Interviewer: Our subject is a patch of helices, strands and loops, with acidic side chains beside hydrophobic ones, on a helix-turn-helix domain-containing protein from Paracoccus. A nanobody covers it.

The target is MNKDEGHLWIEREVLQEIAGDLGAHLVGCLLHLIADAEDNGEFAYETAITLLAAAPDMNERTAQKDVSRLVKAGWLVEKGGQLAIEGYGSIFIQDRRQAPPA

The starting nanobody is QVQLVESGGGLVQAGGSLRLSCAASGRISGIRVYGWFRQAPGKEREIVGAISRFSGRTYYADSVRGRVTISRDYAQNTVYLQMNSLKPEDTAVYYCAASRVPFNDEVPEEEEYAYWGQGTQVTVSS

Here is the predicted structure of the unmutated complex.
């Protein structure tokens, strides 16, 4: 059964760490990025900015600053010229949008 | 307060393998990276490698490239250092350390590790 295709699982401990490091706005930004992340949780810088800027009450200037703040806090990390969501794909943050191969 | 306790050290013949463990306990909230360091007699302490607590991303120093693997057991809050093809030059006291500084493009520098274990001796005989 492919019920896992529409599920995102976040361990309570990592949620508590995120909430302790970031203000409410940046927590919301991170959730937007997680919700639209591809299976590997990686994006180009401009993709992350575009995703955040499309959110209600956001714009490109604010989104650029928010991406930078998430990088400084280490919840977005640079990986091979792209950004990756810290902990994505681990037991802490499991994206189950795709059915596993048969 | 975070406590780090290393184990698994000992005497091993050159070419052999050894697995070190580091058990973390106490207030581990805020820890972002675990590191393995070593100090040979008369030498400065040097990084062996590191692992990001949440992502499992790893770093290895050039001196051990291809011979070591760092892994973790989240349920037991334990970090492992698997060492293979050991050489007499690997003889040292090995330390586990923890940092609140995240692992971005660069691994945290030694000064950014706030917590240290007491070390475990590894001796590689010829």
């Amino acid at each position: 059964m492919n019920k896992d295709e529409g599920h995102l699982w976040i361990e309570r401990e990592v949620l508590q760490e995120i909430a302790g490091d970031l203000g409410a706005h940046l927590v919301g930004c991170l959730l937007h990025l997680i919700a639209d992340a591809e299976d590997n949780g990686e994006f180009a810088y401009e993709t992350a900015i575009t995703l955040l800027a499309a959110a209600p009450d956001m714009n490109e200037r604010t989104a650029q600053k928010d991406v930078s703040r998430l990088v400084k806090a280490g919840w977005l990390v640079e990986k091979g010229g792209q950004l990756a969501i810290e902990g994505y794909g681990s037991i802490f943050i499991q994206d189950r949008r795709q059915a596993p191969p048969a | 307060q975070v406590q780090l306790v290393e184990s698994g050290g000992g005497l091993v013949q050159a070419g052999g393998s050894l697995r070190l463990s580091c058990a973390a306990s106490g207030r581990i909230s805020g820890i972002r990276v675990y590191g393995w360091f070593r100090q040979a007699p008369g030498k400065e302490r040097e990084i062996v490698g590191a692992i990001s607590r949440f992502s499992g991303r790893t770093y290895y120093a050039d001196s051990v490239r291809g011979r070591v693997t760092i892994s973790r057991d989240y349920a037991q809050n334990t970090v492992y250092l698997q060492m293979n093809s050991l050489k007499p030059e690997d003889t040292a006291v090995y330390y586990c350390a923890a940092s609140r500084v995240p692992f971005n493009d660069e691994v945290p520098e030694e000064e950014e590790y706030a917590y240290w274990g007491q070390g475990t001796q590894v001796t590689v005989s010829s």

How should we read the results?

Designer: Structures and outcomes alike are computed predictions, not measurements. Numbering runs sequentially along each chain, without an antibody scheme. Substitutions are always in the binder, and the residues they contact are the target's. Each round is compared with the template, the best design so far.

Interviewer: In CDR1, S29 and the G30 backbone hydrogen-bond to target E17. R32 forms a salt bridge with D21, bonds to the A73 and G74 backbone, and rests against G74 and W75. Should I prioritize S29N/G30K/R32S?

Designer: No, predicted binding falls sharply, and no reliable pose emerges. Serine cannot replace arginine's reach or charge, a plausible cause, though the substitutions aren't tested separately.

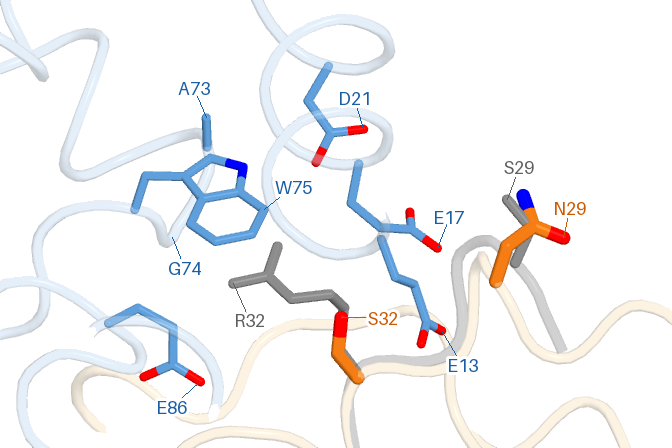
R32S and S29N overlaid on the earlier pose near target E17, D21 and W75, with old side chains gray, new ones orange and target residues blue. In every panel, a dashed line is a polar contact in that particular model; a bond that most other predictions lack is treated as absent in the text.

Interviewer: F54 in CDR2 nestles among target V14, E17, W75, E86 and F92, its backbone bonding to S90. N104 in CDR3 touches V77. Better or worse after F54E/N104E?

Designer: Much worse, apparently: the prediction cannot place the binder. Both add negative charge near an acidic surface, and F54E also gives up hydrophobic contact.

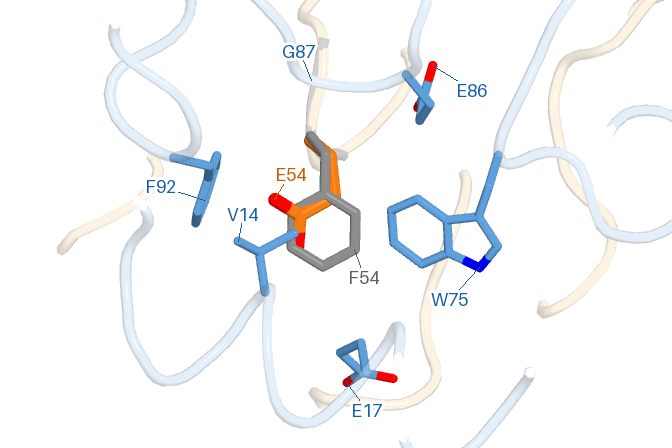
F54E overlaid on the earlier pose near target V14, E17 and W75.

Interviewer: V101 has no steady contact, N104 touches V77, and D105 lies against the like-charged target E78. True or false: V101K/N104S/D105E would cost some binding.

Designer: False; predicted binding is about the same, so the template stays. K101 finds no steady partner, S104 grazes V77 and E78, and E105 presumably preserves the repulsion with E78.

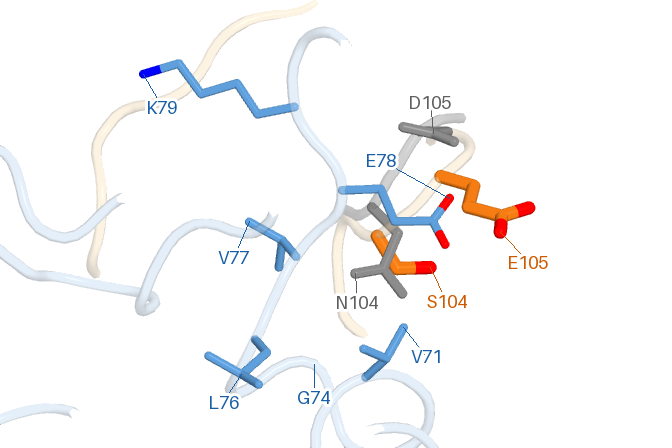
D105E and N104S near target V77 and E78.

Interviewer: S29 bonds to target E17, and D105 sits beside E78. With S29R/D105K, would binding remain the same?

Designer: No, it is predicted to increase, and this becomes the template. R29 lies against E17, K105 only brushes E78, and binder N104 gains a hydrogen bond to the V71 backbone. Neither new residue forms a salt bridge, so general charge complementarity may explain the gain.

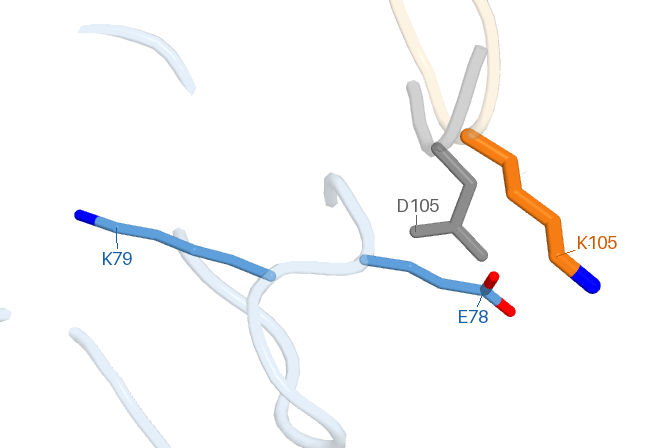
D105K near target E78 and K79.

Interviewer: S52 hydrogen-bonds to target E86, F54 occupies the patch around W75, and E109 has no steady contact. Should I prioritize S52V/F54L/E109A?

Designer: Yes, predicted binding rises greatly, and all are carried into the template. V52 skims E86, L54 contacts E17 and W75, and A109 has no steady partner. Binder S55 now nestles against E86 and I91, with a backbone bond to S90, while G30 loses its bond to E17 and R32 its contacts with G74 and W75. Smaller leucine may let CDR2 settle differently, and E109A removes negative charge, but the credit can't be divided.

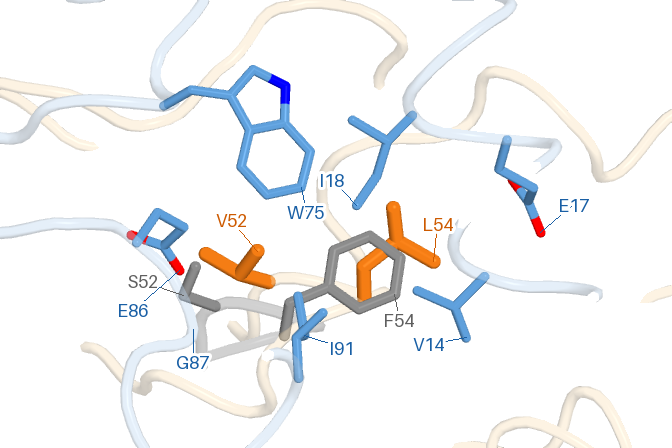
F54L and S52V near target E17, W75 and E86.

Interviewer: V52 has only a light contact with target E86, as does K105 with E78. Better or worse after V52A/K105D?

Designer: Much worse in the prediction. A52 still skims E86, while D105 presses against E78 and bonds to the E78 and G80 backbone. Other contacts appear too, but L54 loses E17, and S55 its close fit with E86 and I91. Restored repulsion and a shifted CDR2 may outweigh the new bonds.

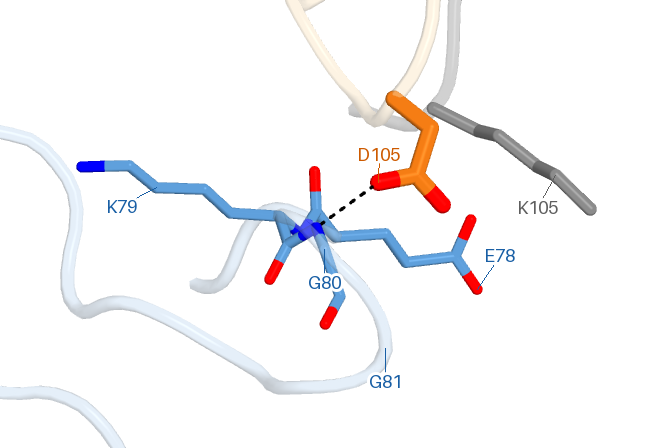
K105D near target E78 and G80, with the old binder overlaid on the new pose.

Interviewer: R32 pairs with target D21 and bonds to the A73 backbone. S55 bonds to E86 and S90, and N104 to the V71 and E78 backbone. True or false: R32L/S55F/N104R would cost binding.

Designer: True, the predicted loss is large, with no dependable pose. Leucine and phenylalanine lack hydrogen-bonding side chains, and the ring may crowd serine's space.

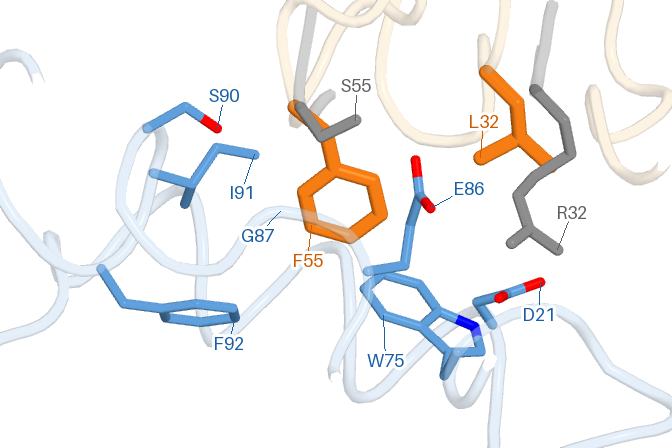
S55F and R32L near target D21, E86 and I91.

Interviewer: R32 holds target D21, while R57 forms a salt bridge with E86 and leans on V77. With R32Y/R57S, would binding remain the same?

Designer: No, it is expected to drop steeply, and the complex is uncertain. Neither replacement is charged, so the lost salt bridges are the likely cause.

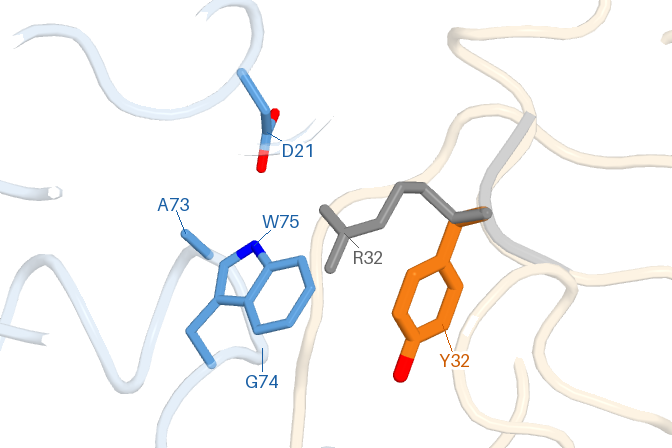
R32Y overlaid on the earlier pose near target D21 and W75.

Interviewer: S55 and R57 both engage target E86, and S55 also touches I91. Should I prioritize S55M/R57K?

Designer: No, predicted binding falls far, without a credible pose. Methionine lacks serine's hydroxyl, and lysine keeps the charge but perhaps not arginine's bonding geometry.

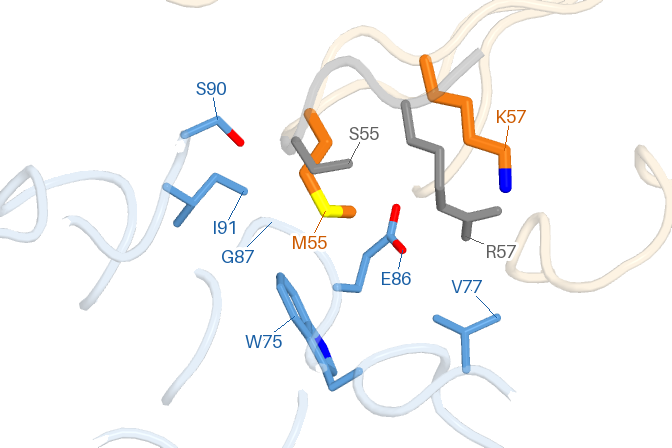
S55M and R57K near target V77, E86 and I91.

Interviewer: Take that same pair at E86, plus P102, which rests on target A73. Better or worse after S55A/R57K/P102R?

Designer: Far worse, by prediction, and the placement is unresolved. Alanine is small, so crowding at 55 can't explain this. The missing hydroxyl, the lysine or the lost proline could each matter.

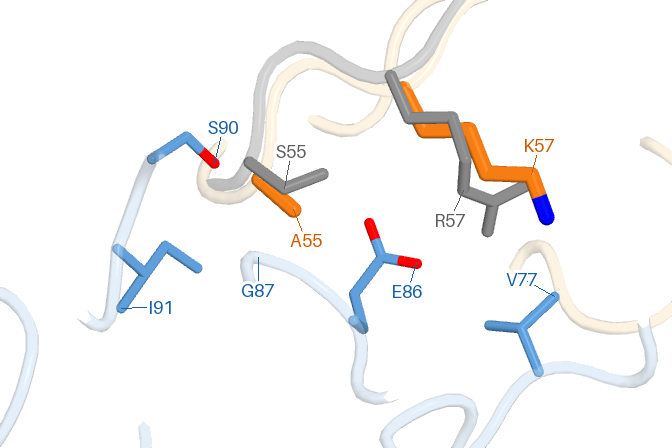
S55A and R57K overlaid on the earlier pose near target E86 and S90.

Interviewer: P102 touches target A73, and N104 bonds to the V71 and E78 backbone. True or false: P102L/N104H would cost binding.

Designer: True, heavily so in the prediction, which finds no convincing arrangement. Proline may brace CDR3, and histidine may not reproduce the bonds of asparagine's amide.

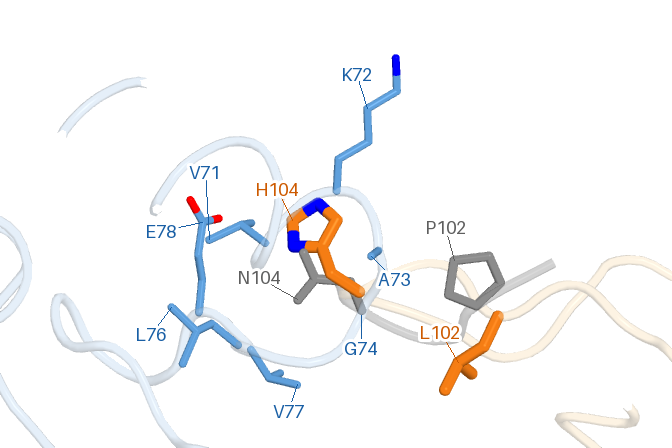
N104H and P102L near target V71, A73 and E78.

Interviewer: V52 grazes target E86, and P102 meets A73. With V52S/P102G, would binding remain the same?

Designer: No, modelled binding decreases greatly, leaving no trustworthy pose. Serine at 52 is compatible with a pose in earlier designs, so I suspect glycine's flexibility, without proof.

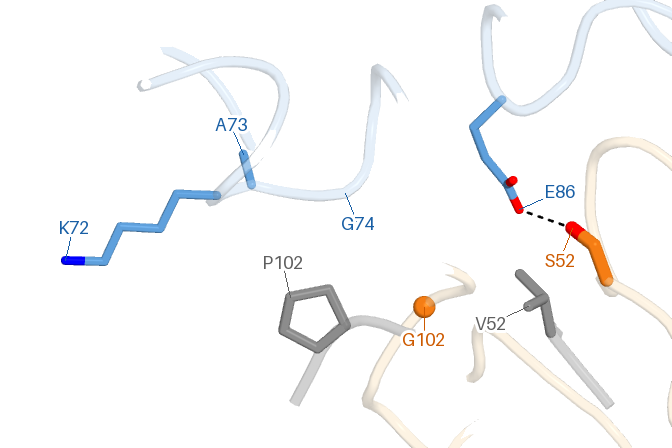
P102G and V52S near target A73 and E86.

Interviewer: R29 lies against target E17, G30 brushes it, and S55 bonds to E86. Should I prioritize R29Y/G30N/S55D?

Designer: No, expected binding falls sharply, and the binder has no settled position. Aspartate would face E86 with a like charge, while CDR1 loses a positive one.

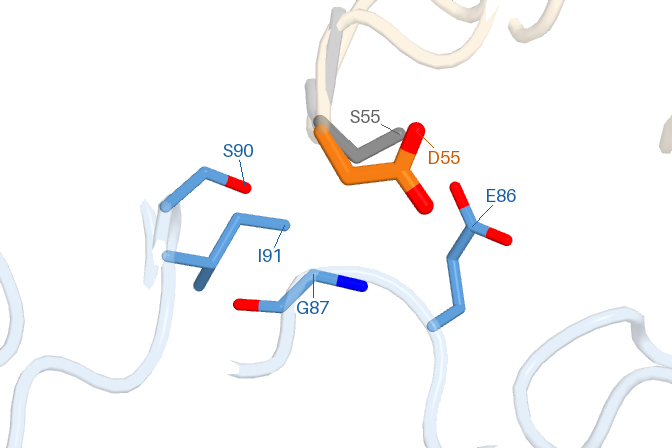
S55D overlaid on the earlier pose near target E86 and I91.

Interviewer: R32 pairs with target D21, L54 contacts E17 and W75, and R57 pairs with E86. Better or worse after R32P/L54Q/R57I?

Designer: Much worse, it is predicted, with no reliable complex to inspect. Removing those salt bridges and putting a polar group beside W75 could all contribute.

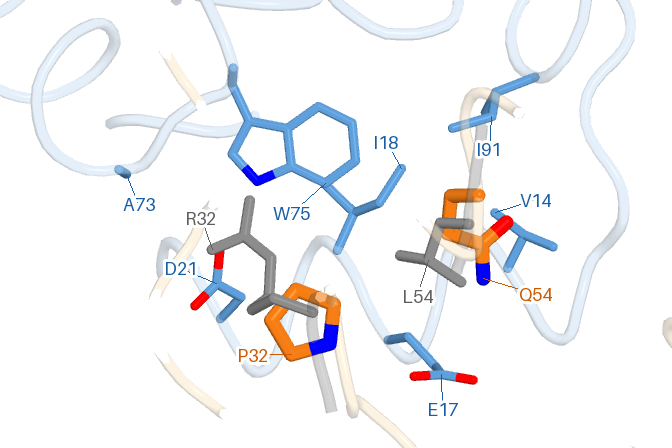
L54Q and R32P overlaid on the earlier pose near target D21 and W75.

Interviewer: R29 touches target E17, L54 touches E17 and W75, and N104 bonds to V71 and E78. True or false: R29S/L54F/N104S would cost binding.

Designer: True, predicted binding declines, though less drastically. S29 just grazes E17, F54 keeps leucine's partners, and S104 retains the V71 backbone bond but loses the one to E78. That loss or the missing charge may be responsible, so phenylalanine can't be singled out.

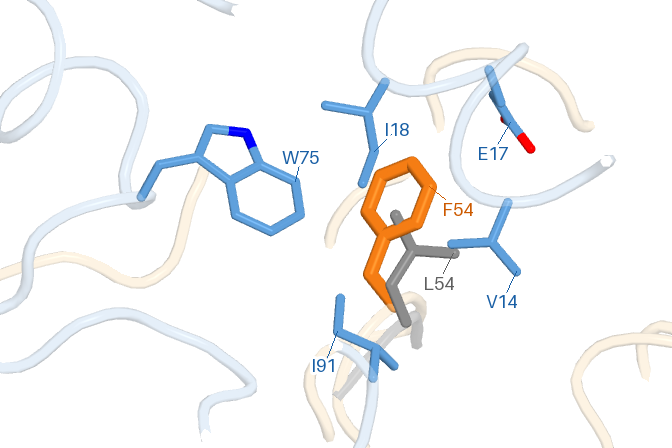
L54F near target E17 and W75.

Interviewer: R57 engages target E86 and V77, F103 brushes V77, and N104 bonds to target backbone. With R57P/F103V/N104D, would binding remain the same?

Designer: No, computed binding drops steeply, and the pose is doubtful. Proline removes a salt bridge, and aspartate's side chain cannot donate hydrogen bonds as asparagine's does.

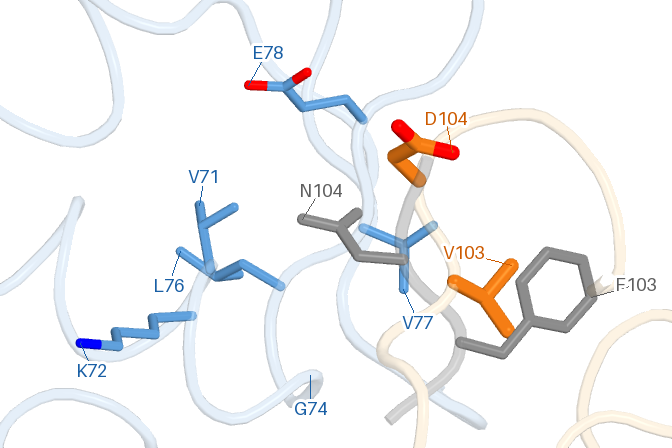
N104D and F103V near target V71, V77 and E78.

Interviewer: R57 pairs with target E86, and P102 sits against A73. Should I prioritize R57Y/P102L?

Designer: No, the predicted fall is large, with no clear placement. Tyrosine and leucine offer bulk, which probably can't replace charge and loop rigidity.

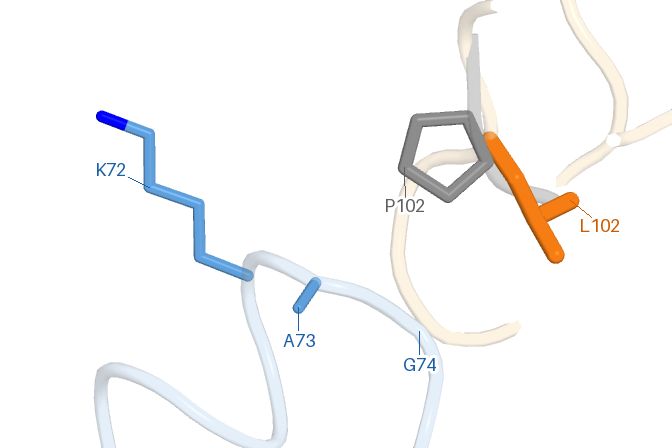
P102L overlaid on the earlier pose near target K72, A73 and G74.

Interviewer: R29 contacts target E17, V52 skims E86, and L54 meets E17 and W75. Better or worse after R29A/V52F/L54M?

Designer: Far worse, according to a prediction that yields no firm pose. Methionine is a mild change, so I lean toward crowding by F52 or the lost charge at 29.

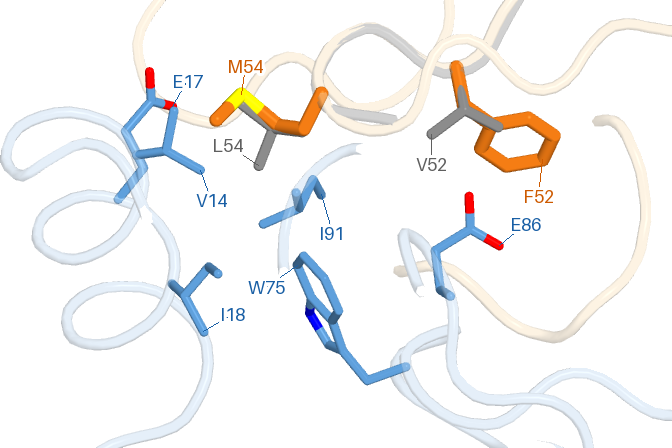
L54M and V52F overlaid on the earlier pose near target W75 and E86.

Interviewer: P102 rests on target A73, and F103 lightly touches V77. True or false: P102Y/F103R would cost binding.

Designer: True, predicted binding suffers greatly, and no pose is dependable. Every replacement of P102 fares badly, which suggests it shapes the loop, although each comes with other substitutions.

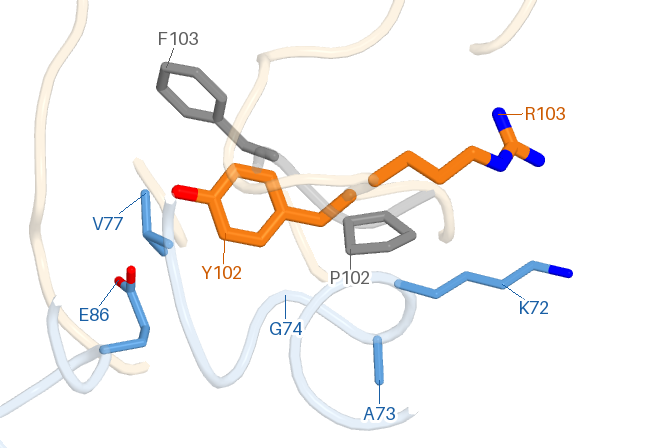
P102Y and F103R near target A73, V77 and E86.

Interviewer: Which design comes out best overall?

Designer: The template carrying S29R/S52V/F54L/D105K/E109A. Its predicted binding is far better than the start's, with moderate confidence in the interface.

Its sequence is QVQLVESGGGLVQAGGSLRLSCAASGRIRGIRVYGWFRQAPGKEREIVGAIVRLSGRTYYADSVRGRVTISRDYAQNTVYLQMNSLKPEDTAVYYCAASRVPFNKEVPAEEEYAYWGQGTQVTVSS

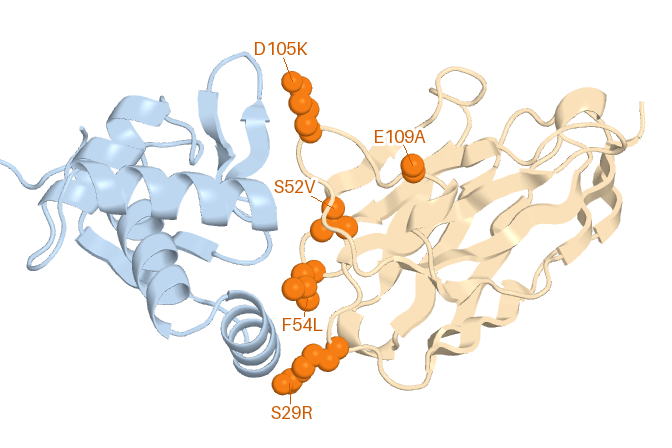
The whole final complex, with the target pale blue, the binder pale orange and side chains that differ from the start as orange spheres.

Interviewer: What does this target want from a binder?

Designer: The predictions favor arginines facing its acidic residues: binder R32 at D21, R53 and R29 at E17, and R57 at E86. They favor hydrophobic leucine at 54 against W75, modest valine at 52, and a small hydroxyl-bearing serine at 55 beside E86 and I91. Framework Y74, never varied, touches target V14 and bonds to E17. In CDR3, they favor proline at 102 against A73, asparagine at 104 bonding to target backbone, and lysine over an acid at 105.

They disfavor adding negative charge near target E17, E78 or E86, putting bulk at binder 52 or 55, and replacing R32, R57 or P102. Since substitutions always come in groups, each single-position preference remains an inference.